User: A lone tryptophan marks a site of helices, strands and loops on my target, a bacterial BrnT family toxin.

The target is: MSAFEYDEAKSQANLEKHGISFSDAQAIWADPDALEVQARSEDEPRFLVIGMIGQKHWSAVVTYRGTITRLISVRRSRKSEVYLYES

My starting nanobody is: QVQLVESGGGLVQPGGSLRLSCAASRSSISRYIIGWYRQAPGKERESVASHFRRGRTNYADSVKGRFTISRDNAKNTVYLQMNSLKPEDTAVYYCTTLLLDYGPGSWGQGTQVTVSS

The two are predicted to dock like this:
Amino acid sequence: MSAFEYDEAKSQANLEKHGISFSDAQAIWADPDALEVQARSEDEPRFLVIGMIGQKHWSAVVTYRGTITRLISVRRSRKSEVYLYES
Amino acid sequence: QVQLVESGGGLVQPGGSLRLSCAASRSSISRYIIGWYRQAPGKERESVASHFRRGRTNYADSVKGRFTISRDNAKNTVYLQMNSLKPEDTAVYYCTTLLLDYGPGSWGQGTQVTVSS
Repeated sequence: MSAFEYDEAKSQANLEKHGISFSDAQAIWADPDALEVQARSEDEPRFLVIGMIGQKHWSAVVTYRGTITRLISVRRSRKSEVYLYES
Repeated sequence: QVQLVESGGGLVQPGGSLRLSCAASRSSISRYIIGWYRQAPGKERESVASHFRRGRTNYADSVKGRFTISRDNAKNTVYLQMNSLKPEDTAVYYCTTLLLDYGPGSWGQGTQVTVSS
């Protein structure tokens, strides 16, 4: 079972901007078909996790700190990301 | 967070064959698009082959017809079968998940393939 961490103020801002809190976004990891790809980063490595909650595809930017997954941002998946998820 | 470890490299003569393995732990390869990349001394890292989760594959033109990427989910392993090897294939070979952007990724140690007489 993975543990998550995140900045609560950023989670609230994400809810206001993108319609999902980081708490609710953790449901992406319940998708057995979730896809993880490495994303561009200048400092620590970042990853894009693409998964479905209900009928919607969501993309979460995360970084890893040991066994803990840190949520950075979450938004609806772009068409190109849905394509990768379905490939 | 997945860990990938490459193995199977070595010294072979031109025309020879090698099979590289990319063994995964801590997660299932079924969650990832897996690619093989290579870097020769003094050259930029280049994509060699990719295997998508539903079976689609891509190959660099320089290896097409000679290399075959395959996936065995039960063994949590991706393979690169390299046939008809040429000196130009000499490089360190890395397996990793798909890089979404062109920025630098975090790579393992790789496995050295040397093709020489």

How do we judge mutations?

Reply: Each round mutates the best design so far, the reference, and is compared with it. All structures and binding effects here are computed predictions rather than measurements. Numbering is sequential along each chain, not an antibody scheme.

User: What do Tyr32Met and Leu99Thr do?

Reply: They score level with the reference, which stays. In CDR1, Tyr32 rests against target Glu36, whereas methionine only grazes it and Leu35. In CDR3, threonine preserves leucine's contact with target Gln38.

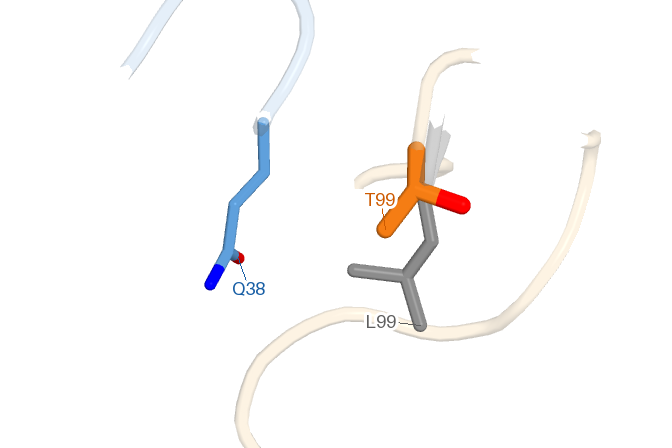
Leu99Thr beside target Gln38, with the old side chain gray, the new one orange and the target blue. These views use one predicted model apiece and draw its polar contacts as dashes; some don't hold up in repeat predictions, and the text doesn't count them.

User: And Arg31Glu with Phe52Val?

Reply: The pair scores far below the reference. Arg31 makes a backbone-to-backbone hydrogen bond with target Glu36, and CDR2's Phe52 leans on target Ser87. The variant cannot be placed reliably, so its contacts are unknown, and neither mutation can be singled out.

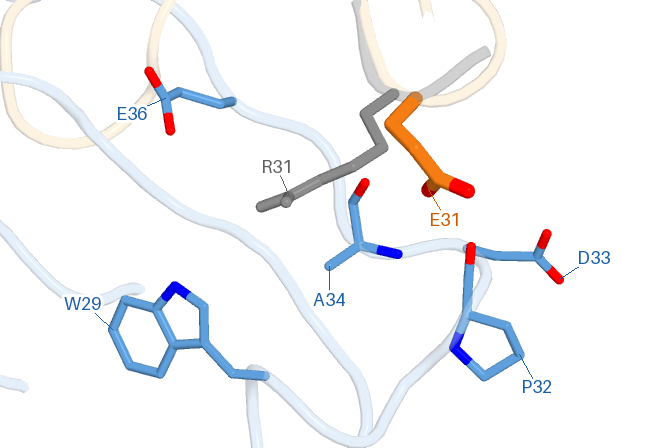
Arg31Glu, overlaid on the earlier pose, near target Trp29, Pro32, Asp33, Ala34 and Glu36.

User: What about Gly103Arg?

Reply: Predicted binding is essentially unchanged, and the mutation is dropped. This CDR3 position looks peripheral: glycine skims target Arg40, and arginine skims target Ser41. Binder Asp101 loses its salt bridge to Arg40 without evident net cost.

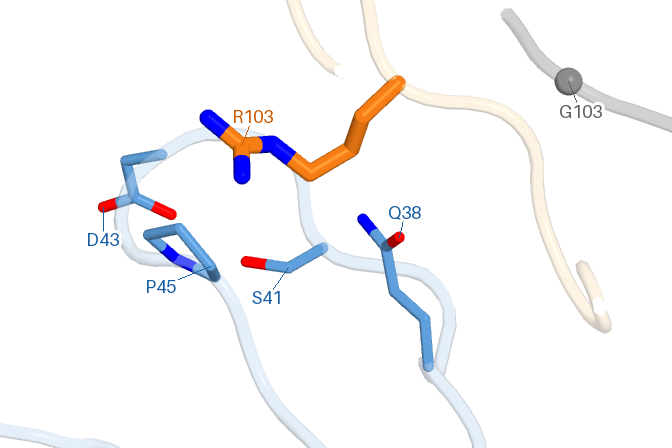
Gly103Arg near target Gln38, Ser41, Asp43 and Pro45, with the old binder overlaid on the new pose.

User: How does Tyr32Asn fare?

Reply: It is inferior by the score. Packing against target Glu36 gives way to a hydrogen bond with that residue's backbone, and binder Arg54 gains a salt bridge to target Asp33. The ring's packing seems worth more than these polar gains.

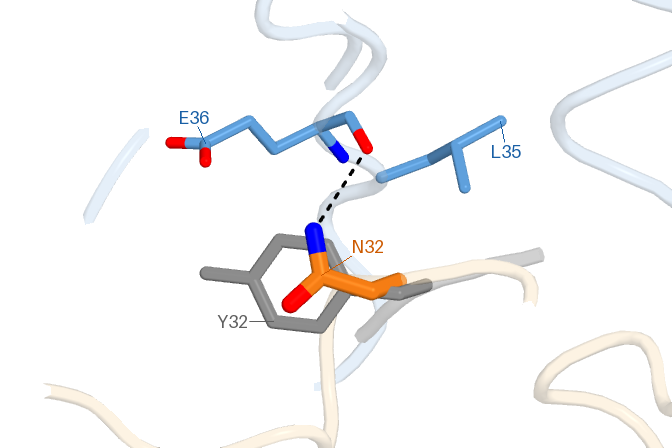
Tyr32Asn beside target Leu35 and Glu36.

User: What comes of Arg31Ser with Gly105Glu?

Reply: This pair scores above the reference and replaces it. Serine gives up the backbone bond to target Glu36, while CDR3's Glu105, like glycine, hardly reaches target Gln38. Binder Phe52, Arg56 and Leu100 gain contacts with target Leu84, Ser87 and Ala39, respectively, as binder Ile33 leaves target Leu35. The benefit may be indirect.

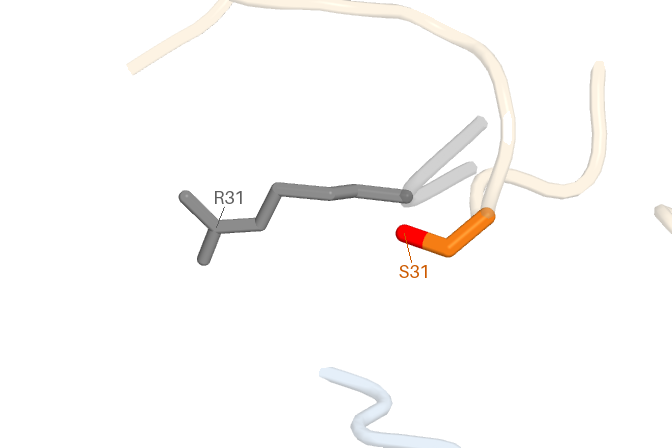
Arg31Ser, with the old binder overlaid on the new pose.

User: And Phe52Asp with Arg54Tyr?

Reply: Together they are predicted to diminish binding greatly. Phe52 lies against target Leu84 and Ser87, and Arg54 hydrogen-bonds to the backbone of target Tyr85 and Ser87. No dependable pose emerges, so disruption of this hold on the target's tail is only an inference.

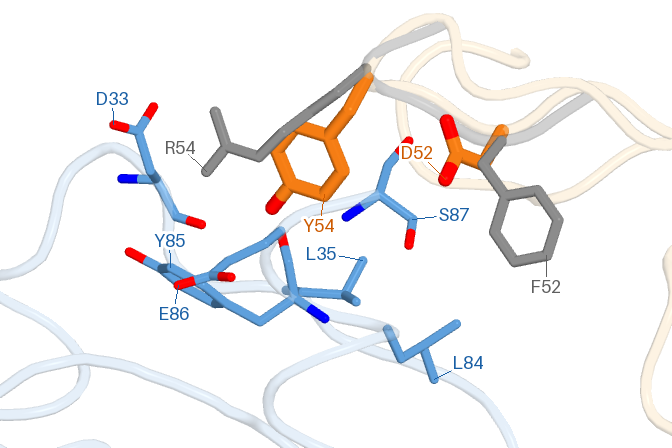
Arg54Tyr and Phe52Asp, overlaid on the earlier pose, near target Asp33, Leu35 and Leu84 through Ser87.

User: What about Phe52Trp with Tyr102Phe?

Reply: That variant is far inferior by the score. Both original rings contact target Leu84, but the new pose is too uncertain for contacts to explain the drop.

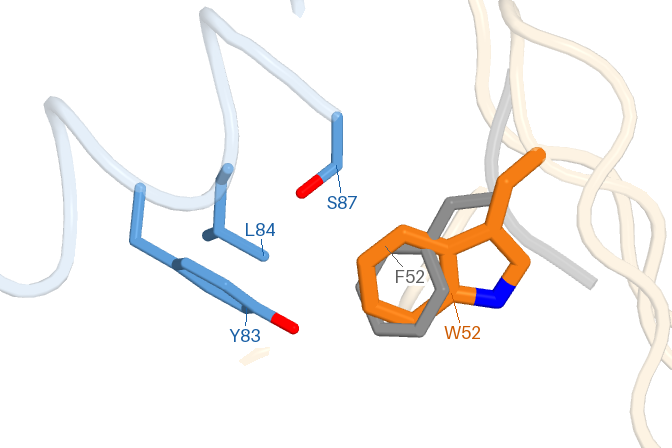
Phe52Trp near target Tyr83, Leu84 and Ser87.

User: What do Ser31Arg and Leu99Gly do?

Reply: They are predicted to boost binding, and both join Glu105 in the new reference. Restored Arg31 regains its backbone bond with target Glu36. Glycine gives up leucine's packing against target Gln38 and Arg40, while binder Tyr32 now both presses on and hydrogen-bonds to Glu36. Glycine may let CDR3 settle differently, though the two effects cannot be separated.

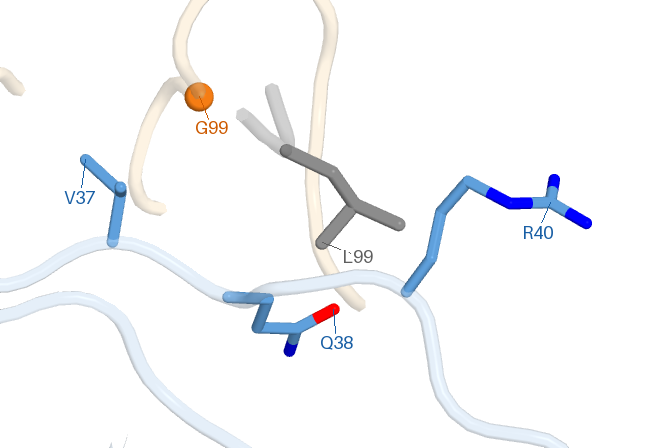
Leu99Gly beside target Val37, Gln38 and Arg40.

User: And Tyr32Asn with Leu98Ile?

Reply: They score far below the reference. Tyr32 engages target Glu36 closely, whereas Leu98 only brushes target Val37. The variant has no trustworthy pose, but asparagine's earlier result suggests that it contributes to the loss.

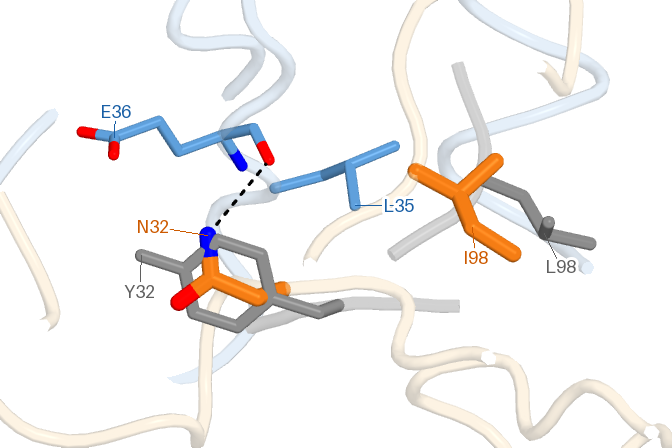
Tyr32Asn and Leu98Ile with target Leu35 and Glu36.

User: How does Phe52Trp fare alone?

Reply: It scores below the reference. Tryptophan keeps the contact with target Ser87 and adds target Leu84, so lost packing is not the explanation. The larger ring may fit awkwardly beside the target's tail.

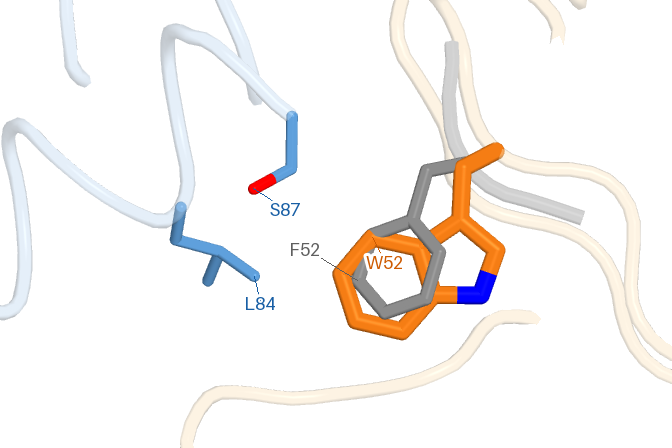
Phe52Trp beside target Leu84 and Ser87.

User: What about Tyr32Ile with Glu105Asn?

Reply: These are predicted to diminish binding sharply. Isoleucine loses tyrosine's hydrogen bond and close fit to target Glu36. In the reference, Glu105 lies along target Val37 and Gln38 and hydrogen-bonds with the latter; asparagine retains only the Gln38 packing. Either loss could matter.

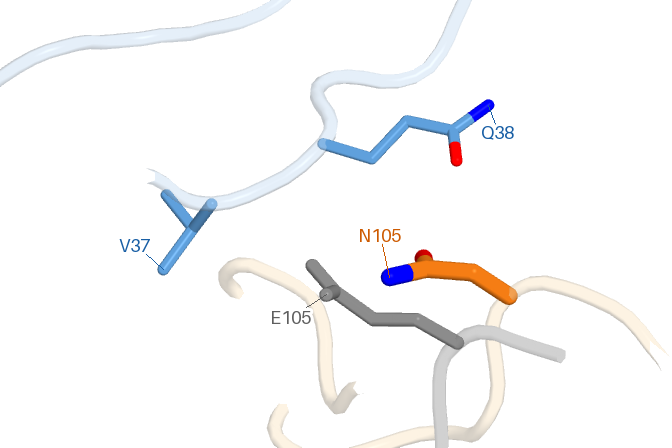
Glu105Asn beside target Val37 and Gln38.

User: And Tyr32Gln?

Reply: By the score, it is far inferior. Glutamine still hydrogen-bonds to target Glu36 but no longer packs there, and binder Glu105 loses some of its hold on target Val37 and Gln38. A polar tip apparently cannot replace the broad ring.

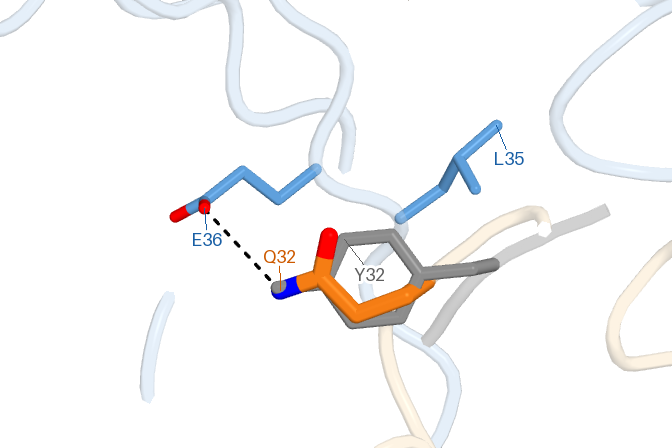
Tyr32Gln beside target Leu35 and Glu36.

User: What comes of Gly99Val with Glu105Gly?

Reply: The score hardly moves, and the reference stands. Valine settles against target Gln38 as position 105 largely lets go. The pose shifts: binder Thr96 and Thr97 gain hydrogen bonds to Gln38, while binder Arg31 and Tyr32 lose theirs to target Glu36. Gains and losses may cancel.

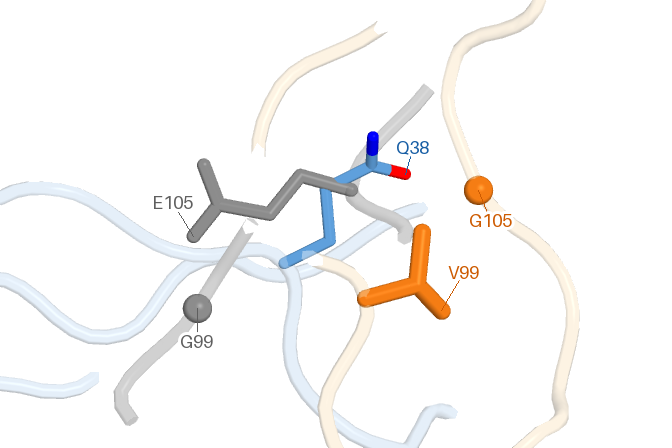
Glu105Gly and Gly99Val near target Gln38, with the old binder overlaid on the new pose.

User: And Leu100Ala with Glu105Gly?

Reply: They score about even with the reference and are not kept. Alanine gives up leucine's hydrophobic packing against target Val37 and Leu48, and glycine loses the bonds to target Gln38. Binder Arg53 gains a bond to the backbone of target Ala34, but the contacts do not clearly explain this tolerance.

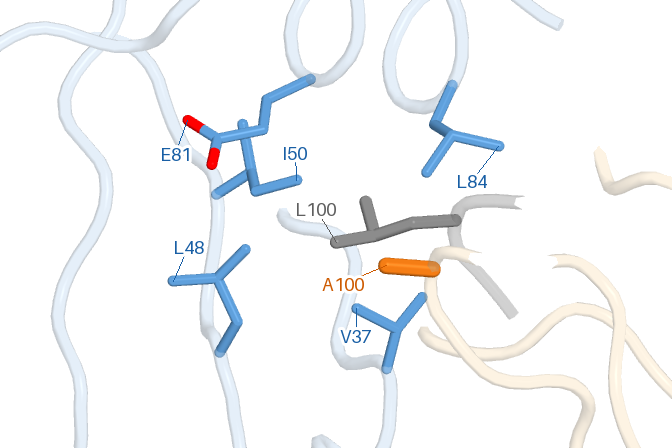
Leu100Ala among target Val37, Leu48, Ile50, Glu81 and Leu84.

User: What do Tyr32Leu and Leu98Ile do?

Reply: The result scores far below the reference. Leucine contacts target Glu36 without a hydrogen bond, position 98 still only skims target Val37, and binder Glu105 loosens. Leucine may be a poor substitute for tyrosine's flat, hydroxyl-bearing ring, although its effect is not isolated.

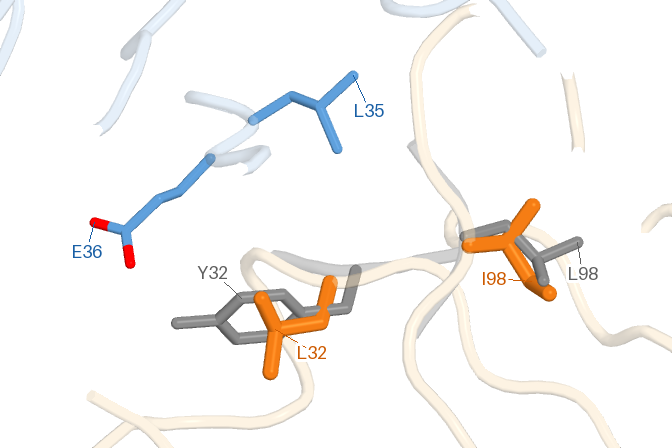
Tyr32Leu and Leu98Ile with target Leu35 and Glu36.

User: How does Glu105Lys fare?

Reply: It is predicted to diminish binding. Lysine stays against target Gln38 but loses the hydrogen bonds there and the contact with target Val37. Since glycine is tolerated in paired mutations, lysine's positive charge or length may matter more than those losses.

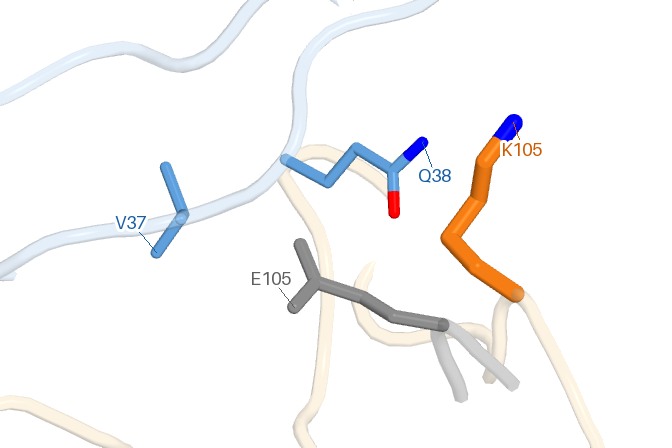
Glu105Lys beside target Val37 and Gln38.

User: What about Phe52Leu?

Reply: It is superior by the score and becomes the reference. Leucine keeps the contact with target Ser87, binder Tyr102 gains a hydrogen bond to that serine, and binder Gln1 reaches target Tyr64. A somewhat smaller hydrophobic side chain may let its neighbors fit better.

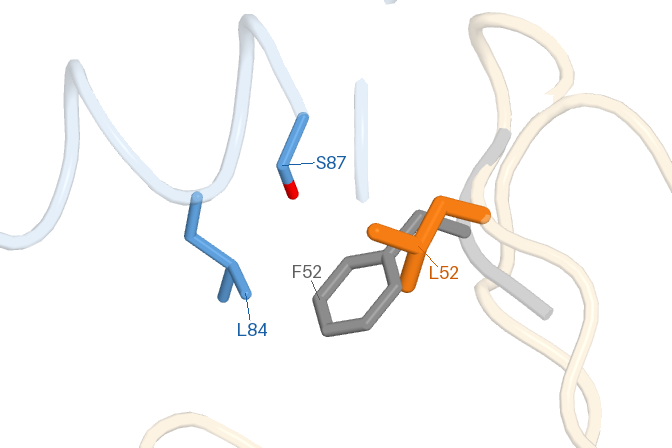
Phe52Leu beside target Leu84 and Ser87.

User: Where does that leave the design?

Reply: The best overall carries Phe52Leu, Leu99Gly and Gly105Glu. It scores far above the start, with moderate confidence in its predicted interface.

Its sequence is: QVQLVESGGGLVQPGGSLRLSCAASRSSISRYIIGWYRQAPGKERESVASHLRRGRTNYADSVKGRFTISRDNAKNTVYLQMNSLKPEDTAVYYCTTLGLDYGPESWGQGTQVTVSS

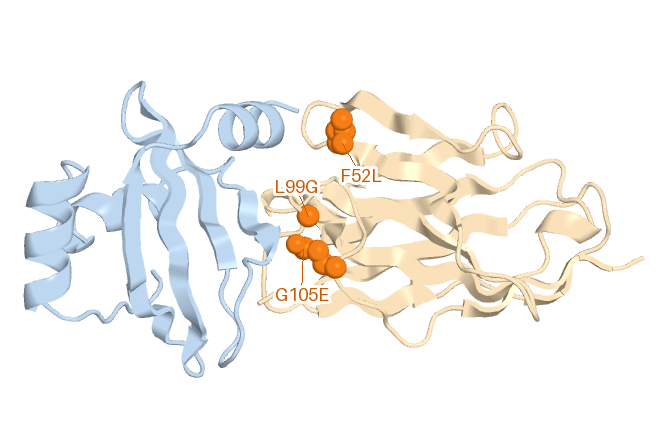
The final complex, with the target pale blue, the binder pale orange and side chains that differ from the start as orange spheres.

User: What does this target want from a binder?

Reply: The predictions favor holding both the target strand from Leu35 to Gln38 and its tail from Leu84 to Ser87. Along the strand, they favor tyrosine at binder position 32, offering target Glu36 both a ring and a hydroxyl. Binder Arg31 contributes through its backbone, and Ile33 and Leu100 add hydrophobic contact. Binder Glu105 suits target Gln38, though it and Leu100 can be trimmed together with little change.

At the tail, the predictions favor a medium hydrophobic side chain at binder position 52: leucine over phenylalanine over tryptophan. Binder Arg53 and Arg54 link target Asp33 to the tail, and binder Tyr102 bonds to target Ser87, although none is tested alone.

They argue against replacing Tyr32, where only methionine, in a pair, holds level, and against tryptophan at 52 or lysine at 105. Valine and aspartate at 52 are also suspect, but appear only alongside other mutations.